# Shaping a minibinder for a rice Rx N-terminal domain-containing protein

The target was an Rx N-terminal domain-containing protein from Oryza.

Target sequence, possibly a single domain: MANEEKLDLFLKKMVEEAAQRVEAEQRSISDLLSFKATVEAWIPEVEWKVDSLNSSVVYLQNKVTLMEKKGAAAVDVAAVTRRHV

Starting minibinder: SEEEELEREQAKLKKMPHSIGKSFKEVEKEALDLADEIEAVDDDDDDEEEAEEKLKSLRKANKKFAKAIKRWQRDWKDFDRRLRRFRRRLRR

Structure prediction before any mutation:
């Protein structure tokens, strides 16, 4: 009777510990899946922002090219002015 | 053992959201820095030399932003791959 009672208590503890471990694993997996869904919602927002900023870079490159042409004209005028001094 | 390997992989997976959150915050920071650089170039009072330096700074900021995006995407793809593998092993 005492040995049978000790075995029964041991088995109940083992089952209880296994159930607690399964529950902890399920909560951990659920948290990871929730985070995965959060990242998947970010992806299109980031892609849209990247496209927008790349377009802005192209626009500003064209603006600098125009300013470079204006600068070249200003240097030519300065060179002509110095020669007549 | 397989059980020990699964426990190690689960521990790694539980840390990865924190790292991905950090790399995404870096993406946000670099996007704000790039937006500041775009606004700075829009100054009509700049001469050619000033405009060239601002464009150089803008290109540098754009490169930093692109690198942050790649780092974040790499971290997420690694997490997604590992999580899918872990789930398959649990079903066996």
């Amino acid at each position: 009777m005492a040995n049978e009672e000790k075995l029964d208590l041991f088995l109940k503890k083992m089952v209880e510990e296994a159930a607690q471990r399964v529950e902890a694993e399920q909560r951990s997996i659920s948290d990871l899946l929730s985070f995965k869904a959060t990242v998947e919602a970010w992806i299109p927002e980031v892609e849209w922002k990247v496209d927008s900023l790349n377009s802005s870079v192209v626009y500003l490159q064209n603006k600098v090219t125009l300013m470079e042409k204006k600068g070249a004209a200003a240097v030519d005028v300065a060179a002509v002015t110095r020669r007549h001094v | 053992s397989e059980e020990e390997e699964l426990e190690r992989e689960q521990a790694k997976l539980k840390k990865m959201p924190h790292s991905i959150g950090k790399s995404f915050k870096e993406v946000e920071k670099e996007a704000l820095d790039l937006a500041d650089e775009i606004e700075a170039v829009d100054d009509d009072d700049d001469d050619e030399e000033e405009a060239e330096e601002k464009l150089k700074s803008l290109r540098k900021a754009n490169k930093k932003f692109a690198k942050a995006i790649k780092r974040w995407q790499r971290d997420w793809k690694d997490f997604d791959r590992r999580l899918r593998r872990f789930r398959r092993r649990l079903r066996r």

Every structure and outcome here was computed, and none was measured.

## Around the target's Leu32 and Leu53

The first variant combined p.Leu13Ile in the binder's first helix with p.Arg87Tyr in its second. It came out behind the baseline, here the starting design, in the prediction. Leu13 had grazed the target's Leu32, and Arg87 had rested against its Leu33. The variant could not be placed reliably, and neither change could be blamed alone.

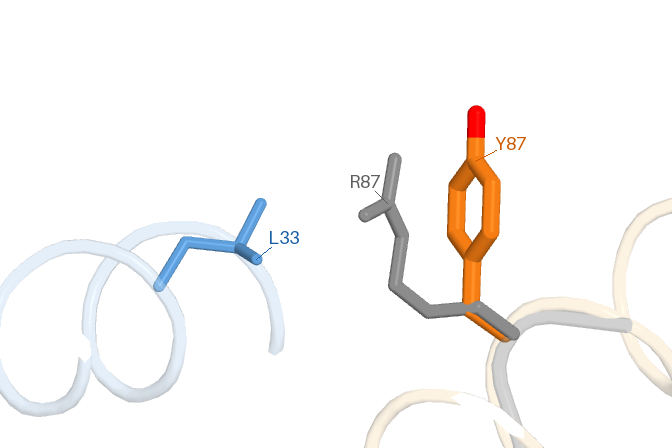
An overlay of p.Arg87Tyr, with the old side chain in gray, the new one in orange and the target's Leu33 in blue. Here and below, any dashes link polar atoms that lie close in one sampled model; the discussion ignores those that don't recur across predictions.

With p.Phe79Ile, in the second helix, the prediction put the design behind. Phe79 had lain against the target's Leu32, Phe35 and Lys36. No dependable arrangement emerged for isoleucine, which may have been too small to span that patch.

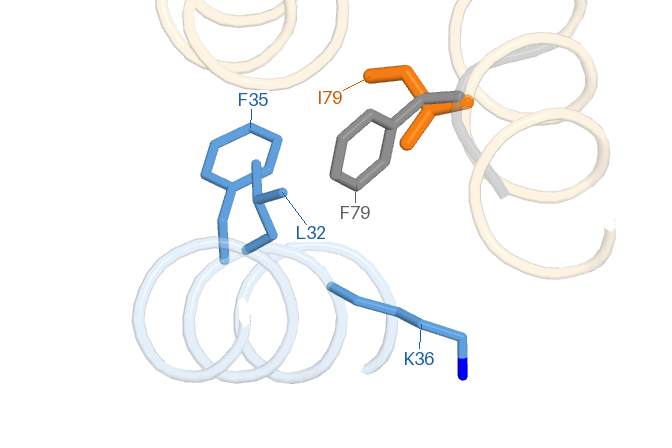
The p.Phe79Ile change overlaid beside the target's Leu32, Phe35 and Lys36.

The change p.Phe65Gln, midway along the same helix, came out about level and was not kept. Phe65 had touched the target's Val50 and Leu53, whereas glutamine only brushed Val50, and the binder's Trp72 lost the target's Val46. The contacts did not explain why this thinner packing was tolerated.

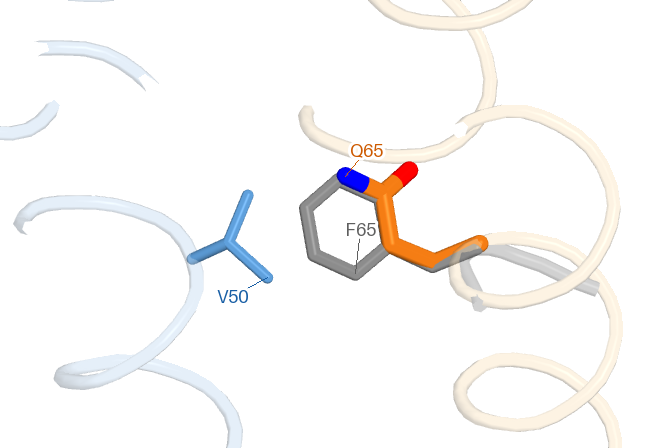
An overlay of p.Phe65Gln near the target's Val50.

Together, p.Asp80Trp and p.Phe86Leu fell behind in the prediction. Late in the second helix, Asp80 had formed a salt bridge with the target's Lys36, and Phe86 had covered its Ile29. The new complex was uncertain, and either the lost charge pair or the altered bulk could have been responsible.

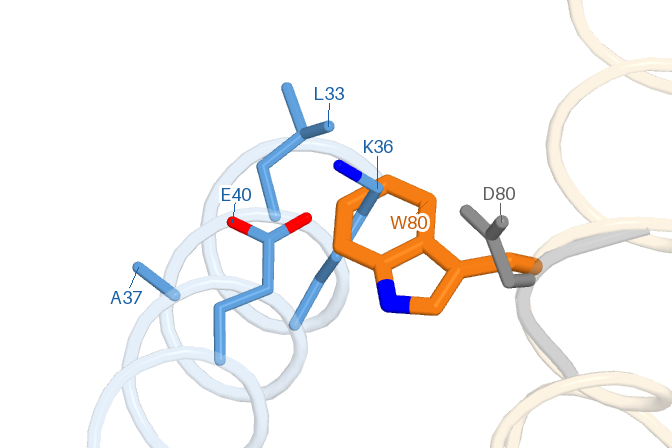
The p.Asp80Trp change superimposed near the target's Leu33, Lys36 and Glu40.

Next came p.Leu34Phe, in the first helix, which finished behind the baseline. Leu34 had met the target's Leu53, but the variant found no convincing position. Both side chains are hydrophobic, so the larger, rigid ring may simply have fitted poorly.

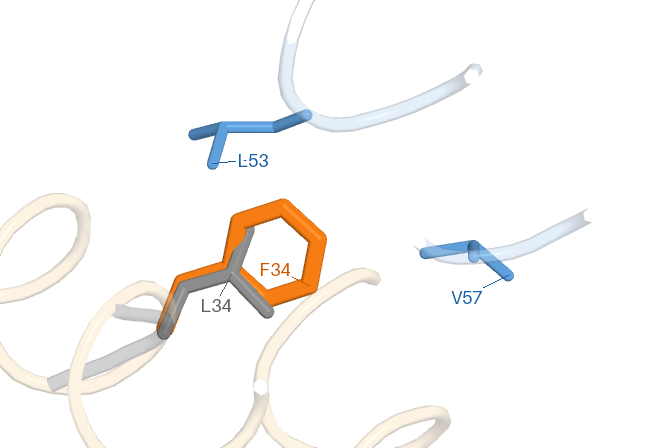
An overlay of p.Leu34Phe beside the target's Leu53 and Val57.

One turn further along, p.Ile38Ala also came out behind. Ile38 had leaned on the target's Leu60, and with alanine the binder's placement became doubtful. A lone methyl group probably offered too little nonpolar surface to replace that contact.

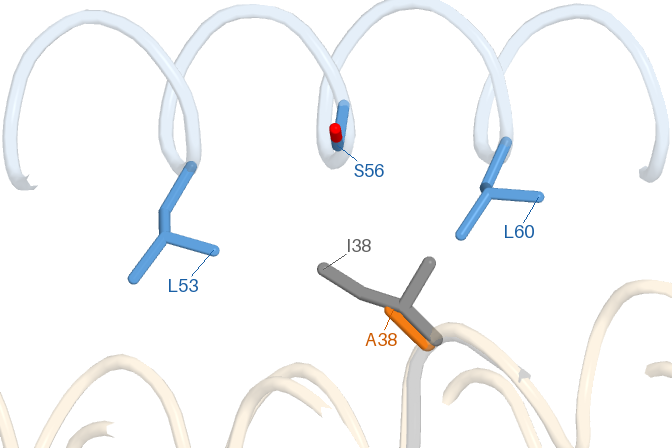
The p.Ile38Ala change overlaid near the target's Leu53, Ser56 and Leu60.

The prediction placed p.Leu13Lys behind as well. Leu13 had made only glancing contact with the target's Leu32, yet lysine left no trustworthy model of the complex. So light a contact did not readily explain the result.

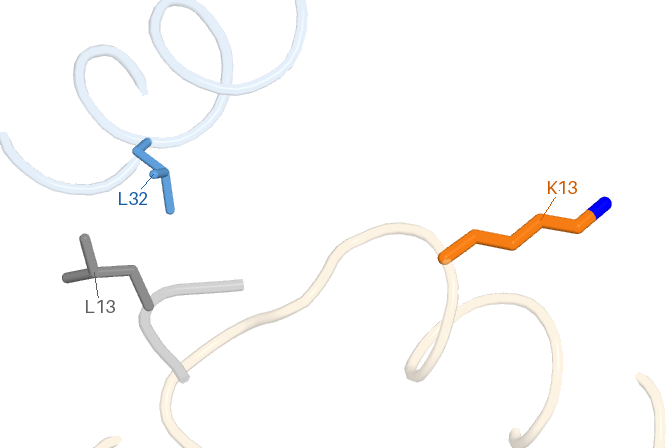
An overlay of p.Leu13Lys next to the target's Leu32.

## From the target's Leu53 to Glu68

A variant carrying p.Glu52Asp and p.Phe86Met came out behind in the prediction. Glu52, early in the second helix, had sat near the target's like-charged Glu68, and aspartate preserved that charge. Methionine removed the ring that had met the target's Ile29. The variant's position was unresolved, and the two effects could not be separated.

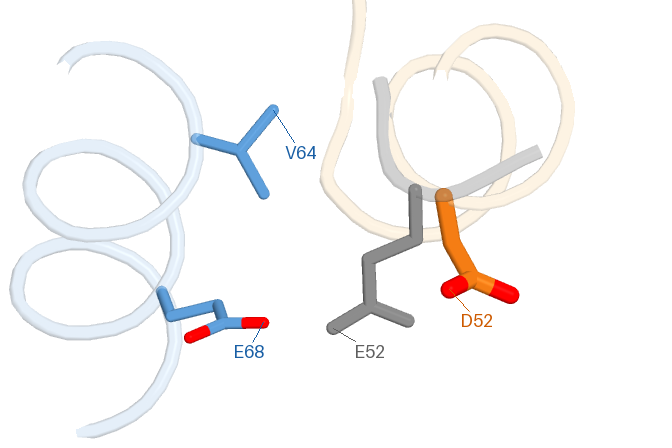
The p.Glu52Asp change superimposed beside the target's Val64 and Glu68.

Pairing p.Gln10Asn with p.Leu34Phe left the design behind the baseline. Gln10, in the first helix, had skimmed the target's Glu25 and Ser28, while Leu34 had touched its Leu53. No reliable new contacts emerged. Since p.Leu34Phe had already lost ground alone, this said little about asparagine.

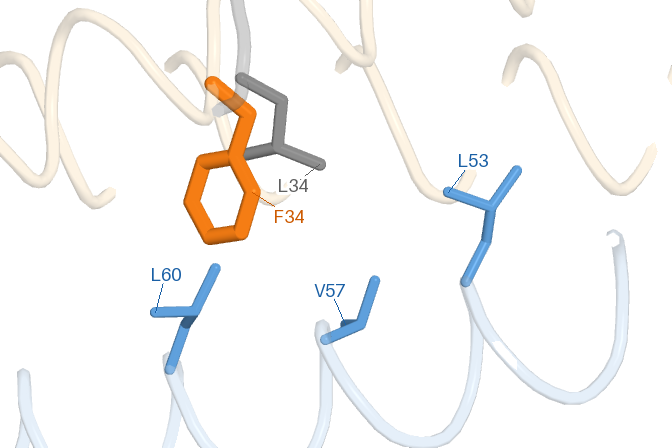
A close-up of p.Leu34Phe with the target's Leu53, Val57 and Leu60.

The combination of p.Leu13Val and p.Glu48Asp landed behind too. Glu48, near the start of the second helix, had pressed against the target's Glu68, acid against acid. Aspartate shortened the side chain but kept the charge, while valine, which suits helices less well, replaced the leucine near the target's Leu32. Either could have contributed to the poorly defined complex.

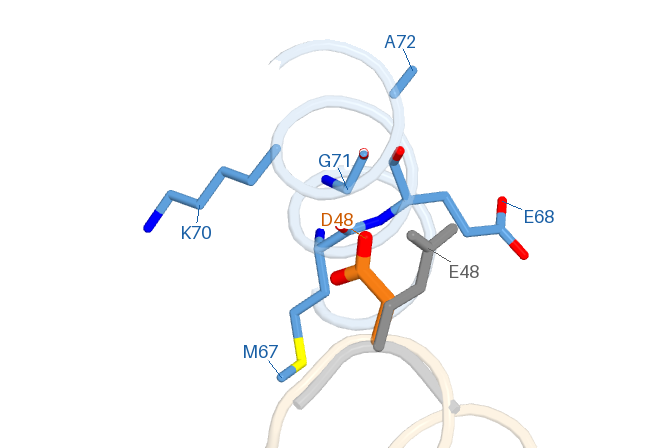
An overlay of p.Glu48Asp near the target's Met67, Glu68 and Gly71.

On its own, p.Leu55Glu came out behind in the prediction. Leu55, in the second helix, had nestled against the target's Gln61 and Val64. The glutamate variant had no clear placement, perhaps because a negative charge was costly to bury beside valine. The starting design remained the baseline.

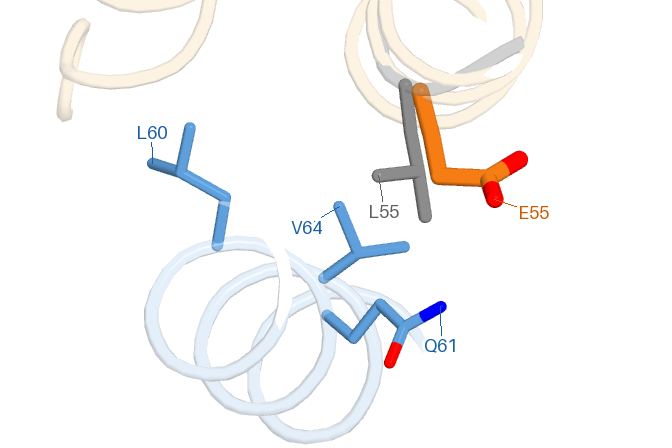
The p.Leu55Glu change overlaid beside the target's Leu60, Gln61 and Val64.

With p.Glu48Ile, the design came out ahead in the prediction and became the baseline. Where glutamate had crowded the target's Glu68, isoleucine lightly touched its Met67, Glu68 and Gly71. Relief of charge repulsion therefore seemed a likelier cause than local packing.

The binder also shifted on the target. Its Glu3 gained a hydrogen bond to the target's Ser28, and its Leu6 and Gln10 settled against the target's Leu32. Meanwhile Pro17 left the target's Leu32 and Phe35, and the binder's Ile20 also parted from Phe35.

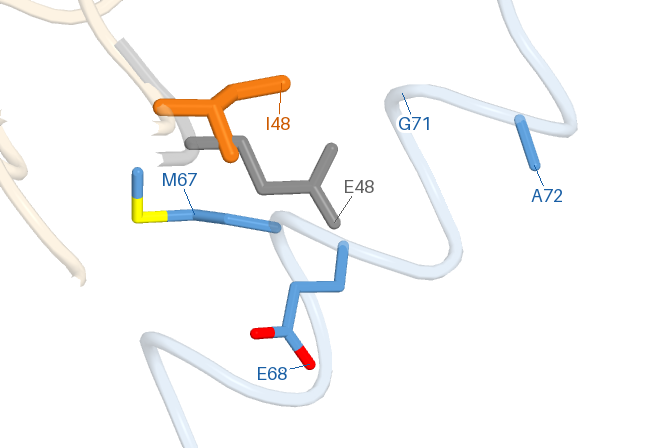
A close-up of p.Glu48Ile with the target's Met67, Glu68 and Gly71.

## From the target's Glu25 to Val46

Near the binder's N-terminus, p.Glu3Leu moved the design ahead and was carried forward. Leucine traded the hydrogen bond to the target's Ser28 for packing against Glu25 and Ser28, plausibly helped by the removal of a negative charge near Glu25. The binder's Glu7 took over the bond to Ser28.

There were apparent costs elsewhere. The binder's Asp80 drew near the target's acidic Glu40, and its Phe65, Trp72 and Trp76 lost touch with the target's Leu53, Ile43 and Glu40, respectively.

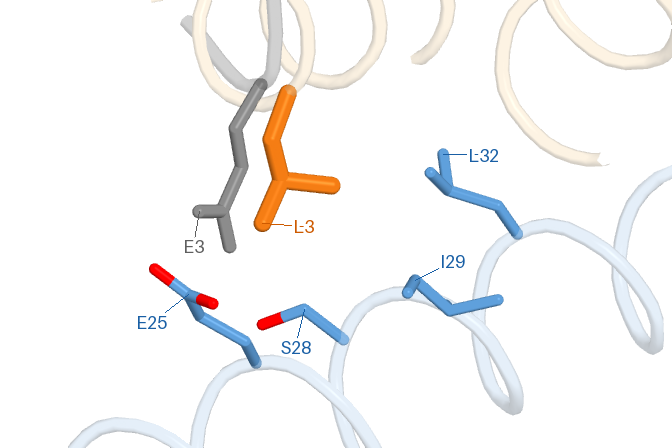
The p.Glu3Leu change beside the target's Glu25, Ser28, Ile29 and Leu32.

The prediction put p.Pro17Arg with p.Ile69Phe ahead, and both joined the baseline. Pro17 had by then come to rest on the target's Trp42, and arginine kept that contact. Ile69, in the second helix, had lacked a steady partner, whereas phenylalanine reached the target's Val46. The binder's Phe24 also gained the target's Val50. Removing proline may have steadied the first helix, and the ring may have filled a gap, but neither change was tested alone.

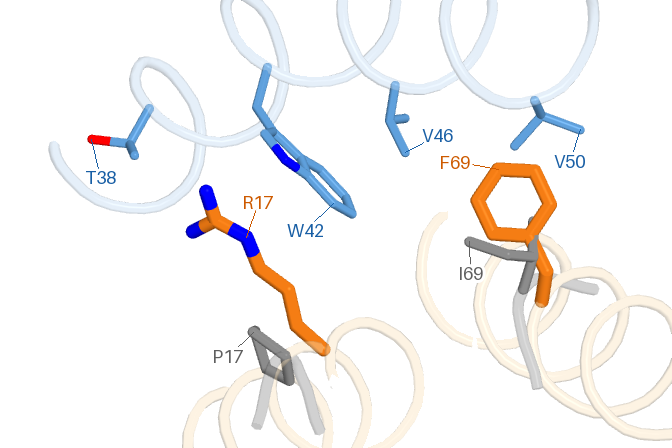
An overlay of p.Pro17Arg and p.Ile69Phe with the target's Thr38, Trp42, Val46 and Val50.

A variant with p.Leu3Arg and p.Leu55Asn finished roughly even, so both leucines stayed. Like the residues they replaced, Arg3 lay against the target's Glu25 and Ser28, and Asn55 against its Gln61 and Val64. The binder's Asn62, Phe69 and Leu83 picked up the target's Val57, Val50 and Leu33, respectively, without a net benefit. Unless the changes offset each other, avoiding a negative charge may have mattered more at these sites than having leucine.

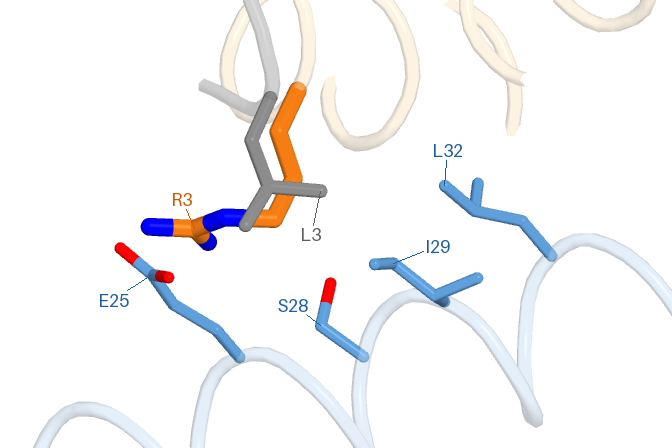
A close-up of p.Leu3Arg with the target's Glu25, Ser28, Ile29 and Leu32.

Combining p.Gly21Asn and p.Trp76Phe brought the design out ahead in the prediction, and both were kept. Gly21, in the first helix, had made no consistent contact, but asparagine lay against the target's Trp42 and hydrogen-bonded to it. In the second helix, Phe76 retained tryptophan's contacts with the target's Lys36, Val39 and Ile43 while exchanging Phe35 for Glu40.

The binder's Ile20, Asn62 and Phe65 gained the target's Trp42, Val57 and Val46, respectively, while its Phe24, Leu34 and Leu83 lost the target's Val50, Val64 and Lys36. Closer engagement of Trp42 was a plausible reason for the gain, though the credit belonged to the pair.

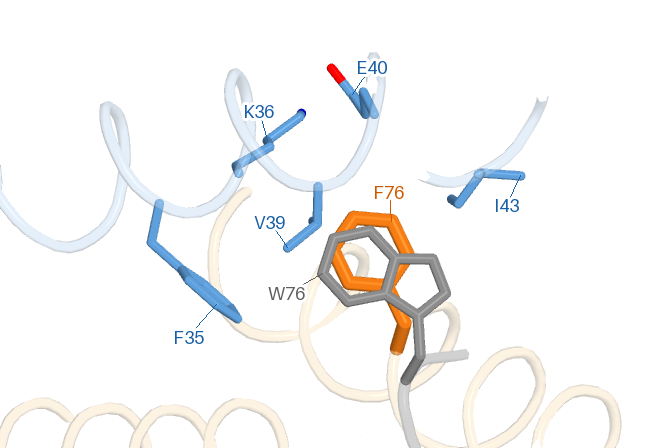
The p.Trp76Phe change among the target's Phe35, Lys36, Val39, Glu40 and Ile43.

## The whole interface

The best design carried p.Glu3Leu, p.Pro17Arg, p.Gly21Asn, p.Glu48Ile, p.Ile69Phe and p.Trp76Phe. It came out far ahead of the start in the prediction, with a confidently modelled interface.

Final sequence: SELEELEREQAKLKKMRHSINKSFKEVEKEALDLADEIEAVDDDDDDIEEAEEKLKSLRKANKKFAKAFKRWQRDFKDFDRRLRRFRRRLRR

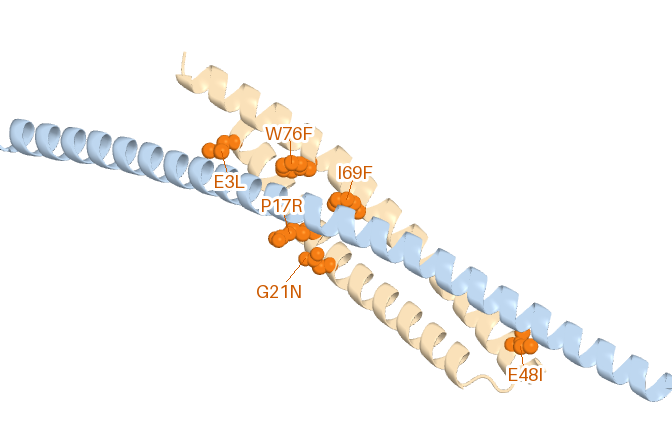
The final complex, with the target in pale blue, the binder in pale orange and the side chains that differ from the start as orange spheres.

The predictions favored a long, mostly hydrophobic face laid along the helical target. At its center, the binder's aromatic Phe69, Trp72, Phe76 and Phe79 covered the target from Leu32 to Glu47, while its Arg17, Ile20 and hydrogen-bonding Asn21 gathered around the target's Trp42. Further along, the binder's aliphatic Leu34, Ile38 and Leu55 met the stretch from Leu60 to Met67. Polar links ran from the binder's Glu7, Gln10, Asn62 and Asp80 to the target's Ser28, Asp31, Asn54 and Lys36, respectively.

The clearest preference, supported by single changes, was for replacing the acids at binder positions 3 and 48, near the target's Glu25 and Glu68, where leucine and isoleucine served well. On the starting design, position 65 tolerated glutamine, but the predictions favored avoiding isoleucine at 79, alanine at 38, phenylalanine at 34, lysine at 13 and glutamate at 55.